Designing a nanobody against a cation transporter

The target is a cation transporter: MLENFFRTTYLIFNQIKVVHSIPGRLRLFVPNLSNVPEELKKYDDEVKKFILSKKGIKSVEYSYITNKILLYYDPNLISEKEILEWMNKVWKTVINHPELYQNKSLKEIEDNLEVFYDLIKKL

The starting nanobody, numbered sequentially along its chain: QVQLQESGGGLVQPGGSLRLSCAASGFDFEFYNMYWVRQAPEKGLEWVSTINAVGSTTYYKDSVKGRFTVSRDNAKNTLYLQMNSLKPEDAAQYYCAKRRPGAGYVPRDSVPGLYRGQGTQVTVSS

A model of the two together, with the target as the first chain:
């Protein structure tokens, strides 16, 4: 289950497509979002809070059924390009730190989330 | 500036109860594991309890399991420790703590690598 999640995360990054973009509103297609393990969906509120912690992002909604993410943002604070660059840096940080999730139980990965947060908030 | 302010300590008889609180500010509380550590007079710091950022998993020193309950309210940026069935050996200065920035991985039962508040005194006397 956790191995499939990390494979899914890798695939999602490599296949993210912009479906619609206007200033302040960005819709993305994220293949394999429907493959997120059920046990990790309980963290939806925390994932949304993390995304909303990025200055300029106003709201985020996503669907495990449609594989789409809808972002509203303040174009005076952050651009579409900056959002996509930030998502790319976040993904690179995840794949460059396998020691935080490979061969770890769910509890051990949860204990390491603060380390991910520290690494990513500096991006 | 990270600030951790403990409160709720006091004097209690053996078998009594206390509830400690820790008000946190200066960091994004909901993204950090939180710790309780304690120090008795002329002794080193001792790990007591840890709660993960979400509040879904808690860890306890063996000697306090079943008697102490750690919890957090992320909306209020507050950490709690409910202490029941207190024993003389529990008397100590209790500190709320979090992982220091840049410390890397800190084990769930760690004392090194933590940033602590000023503490609150718990005294147990018959």
């Amino acid at each position: 289950m956790l191995e499939n999640f990390f494979r899914t995360t890798y695939l999602i990054f490599n296949q993210i497509k912009v479906v619609h973009s206007i200033p302040g509103r960005l819709r993305l297609f994220v293949p394999n979002l429907s493959n997120v393990p059920e046990e990790l969906k309980k963290y939806d509120d925390e994932v949304k809070k993390f995304i909303l912690s990025k200055k300029g992002i106003k709201s985020v909604e996503y669907s495990y059924i449609t594989n789409k993410i809808l972002l509203y943002y303040d174009p005076n604070l952050i651009s579409e390009k900056e959002i996509l660059e930030w998502m790319n840096k976040v993904w690179k940080t995840v794949i460059n730190h396998p020691e935080l999730y490979q061969n770890k139980s769910l509890k051990e990965i949860e204990d390491n989330l603060e380390v991910f947060y520290d690494l990513i908030k500096k991006l | 500036q990270v600030q951790l302010q403990e409160s709720g300590g006091g004097l209690v008889q053996p078998g009594g109860s206390l509830r400690l609180s820790c008000a946190a500010s200066g960091f994004d509380f909901e993204f950090y594991n939180m710790y309780w550590v304690r120090q008795a007079p002329e002794k080193g710091l001792e790990w007591v309890s840890t709660i993960n950022a979400v509040g879904s998993t808690t860890y306890y020193k063996d000697s306090v399991k079943g008697r102490f309950t750690v919890s957090r309210d992320n909306a209020k940026n507050t950490l709690y420790l409910q202490m029941n069935s207190l024993k003389p050996e529990d008397a100590a200065q209790y500190y709320c703590a979090k992982r220091r920035p840049g410390a890397g991985y800190v084990p769930r039962d760690s004392v090194p690598g933590l940033y602590r508040g000023q503490g609150t005194q718990v005294t147990v006397s018959s």

All structures and outcomes here are computed rather than measured, with each change judged from a prediction of the interface.

1. Q: What does Gly55Arg do in the binder's CDR2 loop? A: Predicted affinity is far higher. Glycine has no steady contact, whereas arginine lies against target Lys42 and Tyr43, hydrogen-bonds to the Lys42 backbone, and bonds to target Glu46 through its own backbone. Binder Glu30 and Asn52 also gain hydrogen bonds, suggesting a better fit overall. This design becomes the baseline.

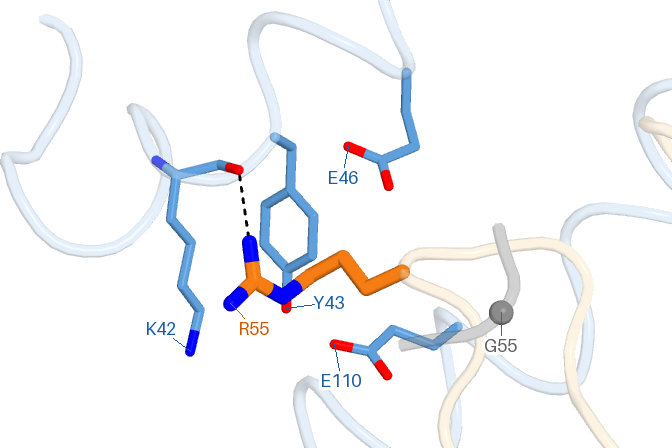
Gly55Arg, with the old residue overlaid in gray, the new in orange, and target Lys42, Tyr43, Glu46 and Glu110 in blue. Throughout, dashed lines are the polar contacts of just the one model drawn; a bond that most other predictions lack is treated as absent in the text.

2. Q: How does Tyr32Lys fare in CDR1? A: It ranks worse. Tyrosine rests against target Glu114, Tyr117 and Asp118 and hydrogen-bonds to Asp118. Lysine offers only a salt bridge to Asp118, which apparently cannot replace the ring's broad contact. Tyrosine stays.

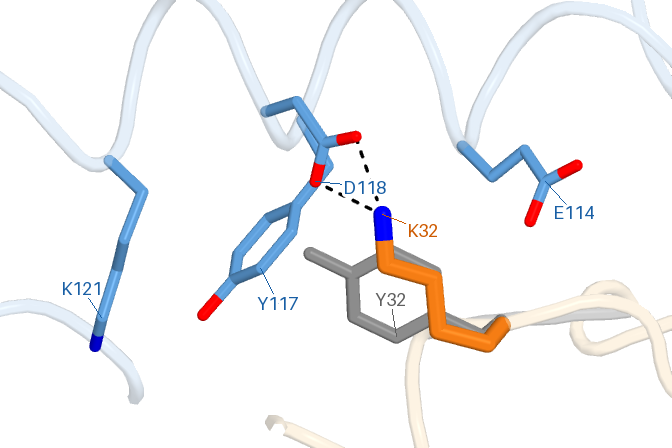
Tyr32Lys with target Glu114, Tyr117, Asp118 and Lys121.

3. Q: What follows from reversing a CDR3 charge with Arg100Asp? A: Predicted affinity is about the same. Neither residue touches the target steadily, which probably explains the indifference. The baseline stands.

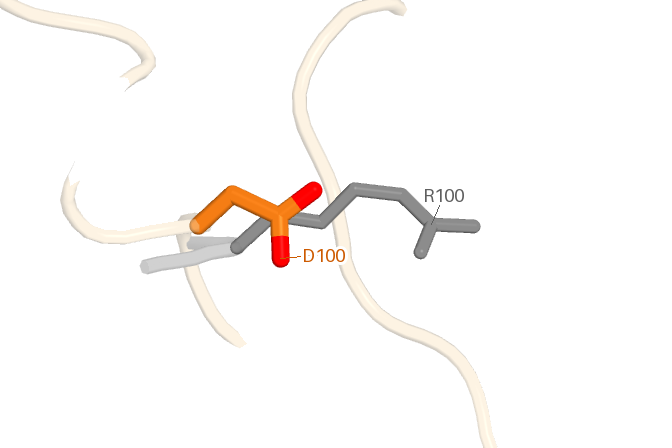
Arg100Asp, with no target residue close enough to draw.

4. Q: What about Gly113Asn, also in CDR3? A: It ranks better and joins the baseline. Neither residue has a steady target contact, so the effect is presumably indirect. Binder Arg99 trades target Val115 and Asp118 for Asn112, and binder Tyr105 reaches target Ile109, hinting that the loop settles differently.

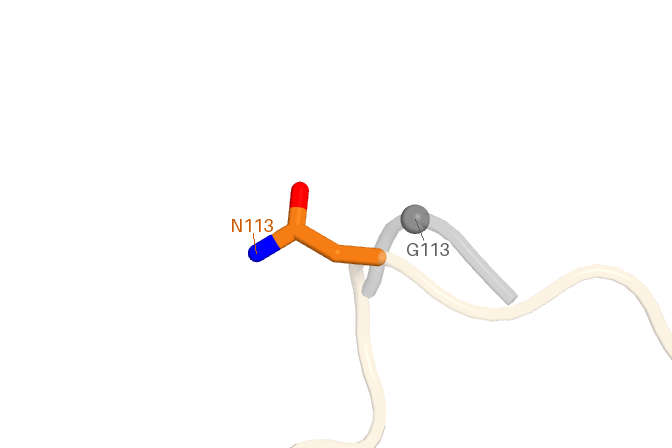
Gly113Asn, with no target residue close enough to draw.

5. Q: How does Val54Ile affect CDR2? A: Predicted affinity is lower, so valine stays. Both side chains nestle among target Tyr43, Glu46, Glu110 and Leu113, but the backbone of binder Glu30 loses its hydrogen bond to target Lys49. The extra carbon may nudge the binder out of position.

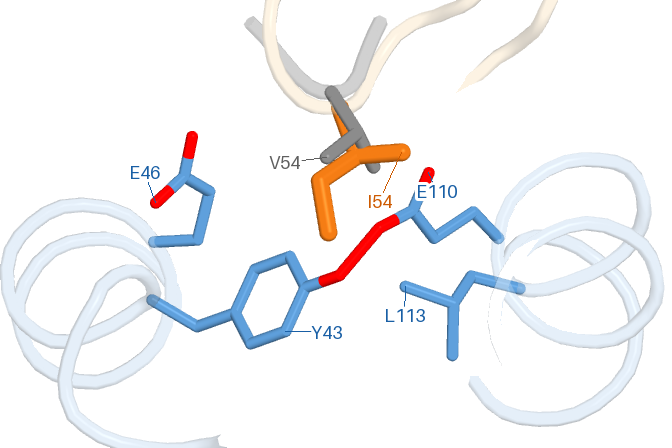
Val54Ile among target Tyr43, Glu46, Glu110 and Leu113.

6. Q: What happens with Arg55Gly, which restores the starting residue? A: The design ranks far worse, and arginine is kept. In this baseline its only steady contact is a backbone hydrogen bond to target Glu46. That disappears, along with bonds from binder Glu30 and Asn52, so flexible glycine may fail to hold the loop in shape.

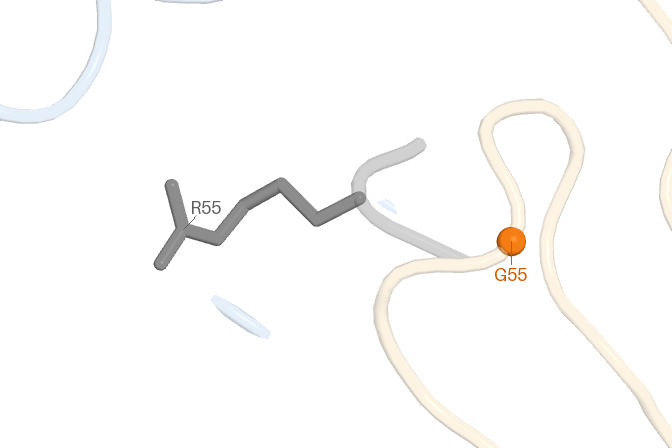
Arg55Gly, with the old binder laid onto the new pose.

7. Q: Where does Tyr32Asn leave the binder? A: It ranks worse and is dropped. The baseline tyrosine lies along target Glu114, Tyr117 and Asp118, hydrogen-bonding to Asp118 and Lys121. Asparagine merely grazes Glu114: although polar, it seems too short to reach the same partners.

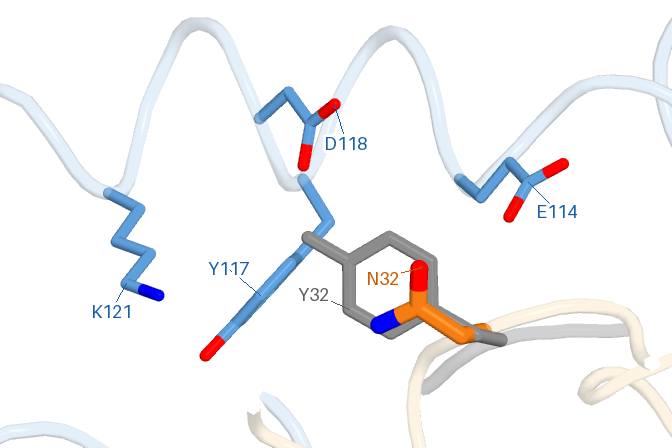
Tyr32Asn beside target Glu114, Tyr117, Asp118 and Lys121.

8. Q: What is the effect of Tyr105Ile in CDR3? A: The ranking hardly moves, and the baseline stands. Tyrosine touches target Leu100, Lys104, Glu108, Ile109, Asn112 and Val115 and hydrogen-bonds to the Leu100 backbone. Isoleucine retains only packing against Leu100 and Asn112. Gains elsewhere, including a salt bridge from binder Arg99 to target Asp118, may compensate.

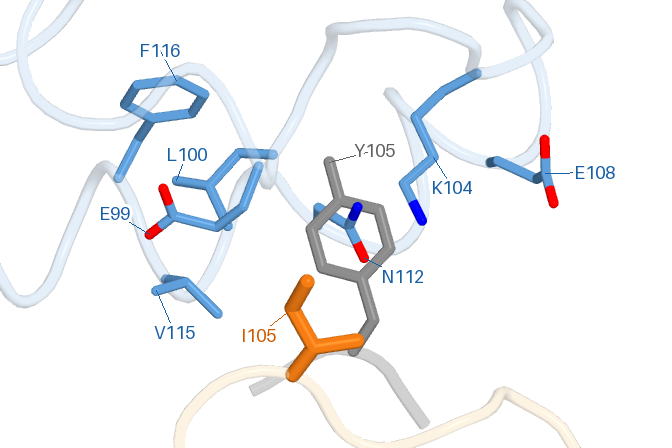
Tyr105Ile with target residues including Leu100, Lys104, Glu108, Asn112 and Val115.

9. Q: How does Phe31Met fare in CDR1? A: Predicted affinity is lower. Phenylalanine sits against target Lys49, Phe50, Ser53 and Tyr117, and methionine keeps all but Ser53. A flat ring probably suits this partly aromatic patch better than a flexible chain. Phenylalanine stays.

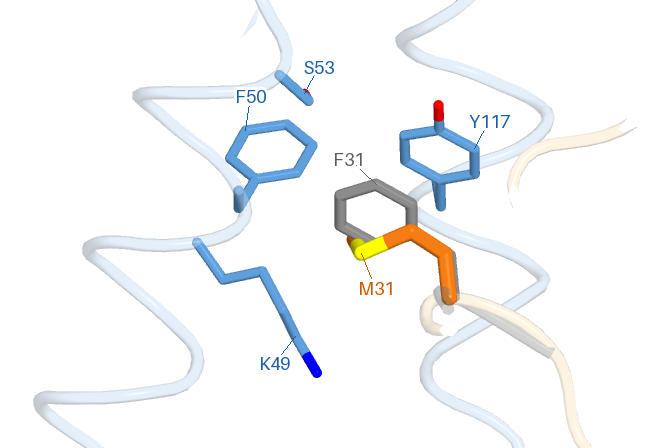
Phe31Met against target Lys49, Phe50, Ser53 and Tyr117.

10. Q: What does Tyr32Glu do to the binder? A: It ranks far worse and is discarded. The ring's packing and hydrogen bonds vanish, and a negative charge now sits near target Glu114. Repulsion likely adds to the cost of the lost contacts.

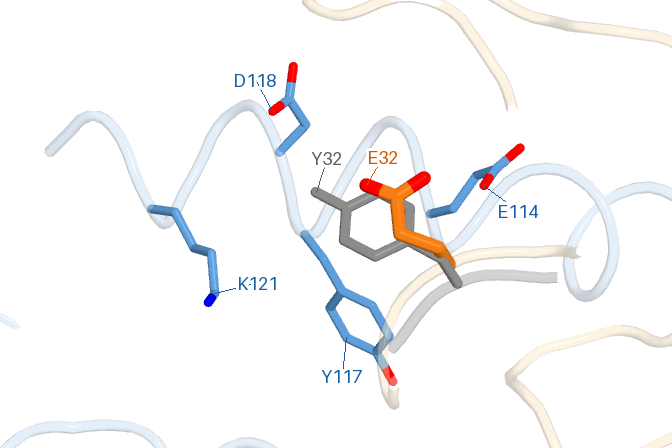
Tyr32Glu near target Glu114, Tyr117, Asp118 and Lys121.

11. Q: And Asp28Ser in CDR1? A: Predicted affinity is essentially level, so the baseline stands. Both residues touch and hydrogen-bond to target Tyr117, suggesting that a small polar group suffices without a charge.

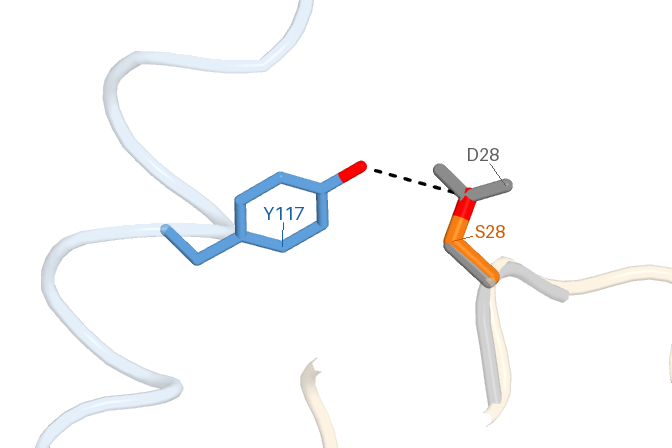
Asp28Ser beside target Tyr117.

12. Q: How does Tyr32Lys fare now that the baseline carries Gly113Asn? A: It ranks far worse, and tyrosine stays. Lysine touches target Glu114 and forms a salt bridge with Asp118, but lacks the ring's contacts with Tyr117 and Lys121. Binder Tyr59 also loses hydrogen bonds to target Lys107 and Asp111, which may deepen the penalty.

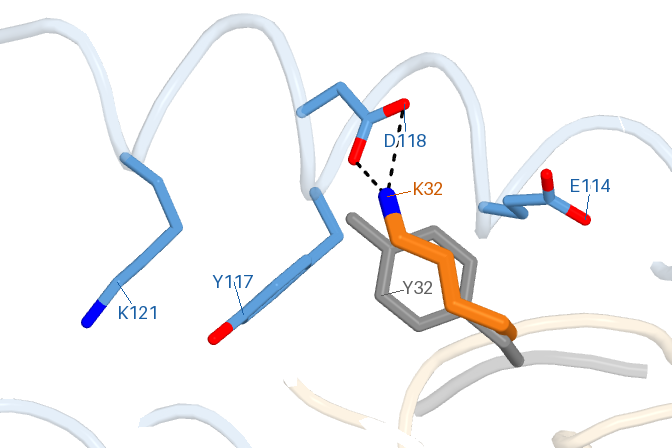
Tyr32Lys alongside target Glu114, Tyr117, Asp118 and Lys121.

13. Q: What comes of Val106Ser in CDR3? A: It ranks about the same and is not adopted. Either residue hydrogen-bonds to target Asn112 through its own backbone, which may be why a small polar side chain serves as well as valine.

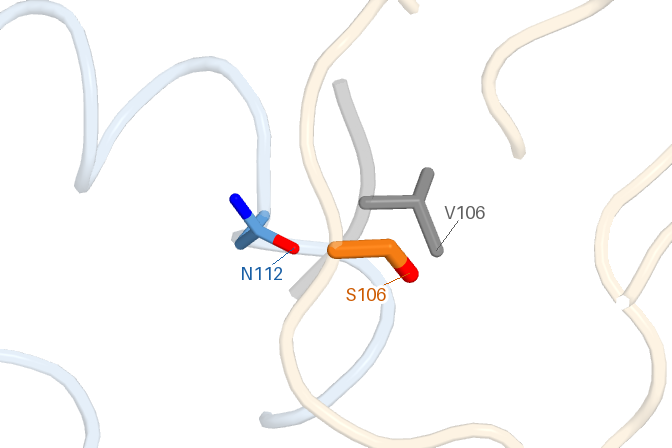
Val106Ser beside target Asn112.

14. Q: How does the binder respond to Tyr32Pro? A: Predicted affinity is far lower, and the change is dropped. Proline only brushes target Glu114, giving up tyrosine's contacts with Tyr117, Asp118 and Lys121. Its constrained backbone may also distort CDR1, where Glu30 loses its bond to target Lys49.

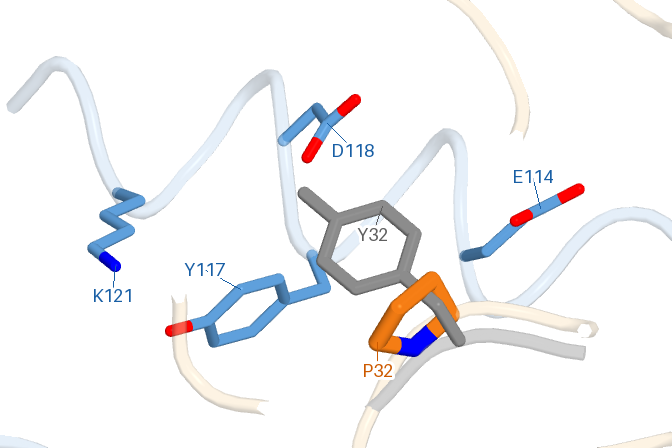
Tyr32Pro with target Glu114, Tyr117, Asp118 and Lys121.

15. Q: What does Val54Leu do in CDR2? A: It ranks worse, so valine remains. Leucine meets the same target residues, but neighbouring binder Arg55 loses its backbone bond to target Glu46. As with isoleucine, extra bulk seems to disturb contacts elsewhere.

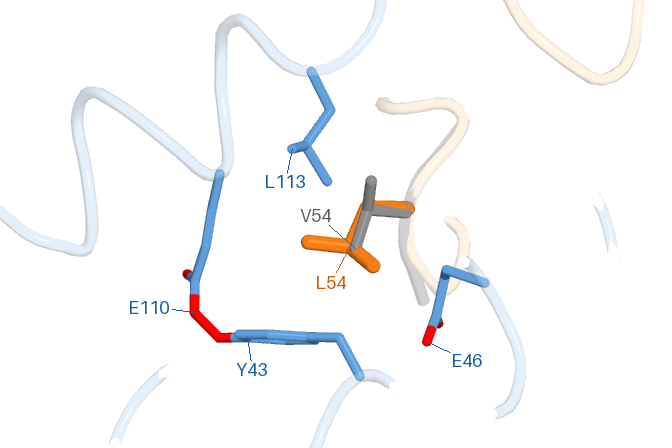
Val54Leu among target Tyr43, Glu46, Glu110 and Leu113.

16. Q: What about Val106Lys in CDR3? A: Predicted affinity is lower, and the baseline stands. The backbone bond to target Asn112 survives, so local contacts do not explain the result. The long, charged chain may shift the loop, since binder Tyr105 loses its hydrogen bond to target Leu100.

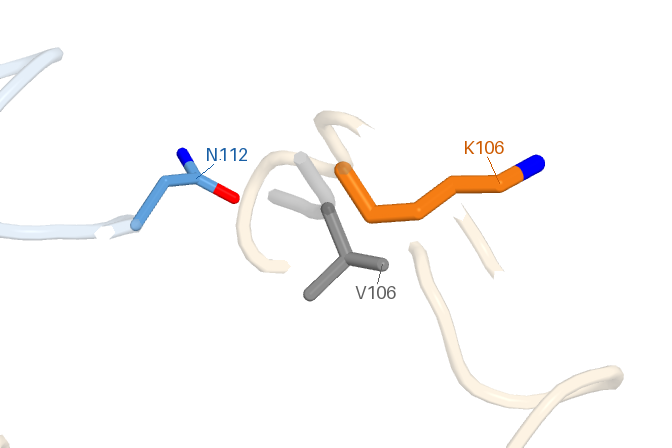
Val106Lys beside target Asn112.

17. Q: What happens with Phe31Thr in CDR1? A: It ranks far worse and is discarded. The complex cannot be modelled reliably, so threonine's contacts are unknown. It is plausibly too small and polar to cover target Lys49, Phe50, Ser53 and Tyr117 as phenylalanine does.

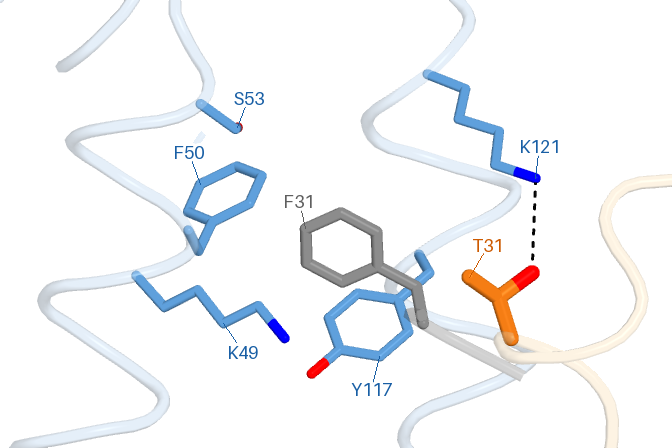
Phe31Thr with target Lys49, Phe50, Ser53, Tyr117 and Lys121.

The best design carries Gly55Arg and Gly113Asn and ranks far better than the start, with moderate confidence in its predicted interface: QVQLQESGGGLVQPGGSLRLSCAASGFDFEFYNMYWVRQAPEKGLEWVSTINAVRSTTYYKDSVKGRFTVSRDNAKNTLYLQMNSLKPEDAAQYYCAKRRPGAGYVPRDSVPNLYRGQGTQVTVSS

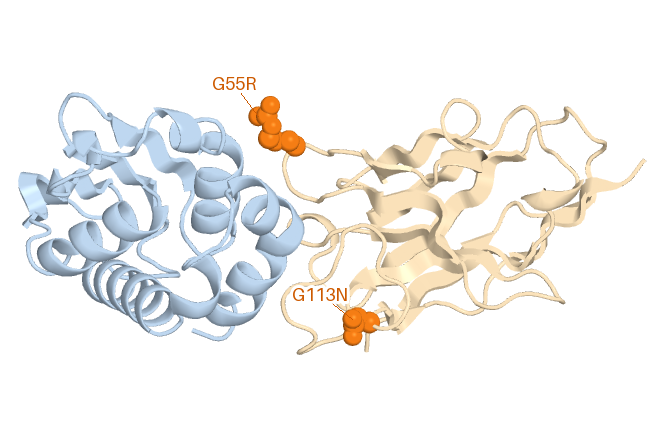
The final complex, with the target pale blue, the binder pale orange, and the Gly55Arg and Gly113Asn side chains as orange spheres.

Against this target, the predictions favor two aromatic residues in CDR1: Phe31 on the patch around target Phe50 and Tyr117, and Tyr32 spanning target Glu114, Tyr117, Asp118 and Lys121. In CDR2 they favor compact, hydrophobic Val54 and arginine over glycine at 55, with its backbone bonded to target Glu46. In CDR3 they prefer Asn113 to glycine, apparently for its influence on the loop.

The binder tolerates Ser28, Asp100, Ile105 or Ser106 individually. The predictions argue against giving up either CDR1 ring, even for a salt bridge at 32, and against an acid at 32 beside target Glu114, extra bulk at 54, or lysine at 106.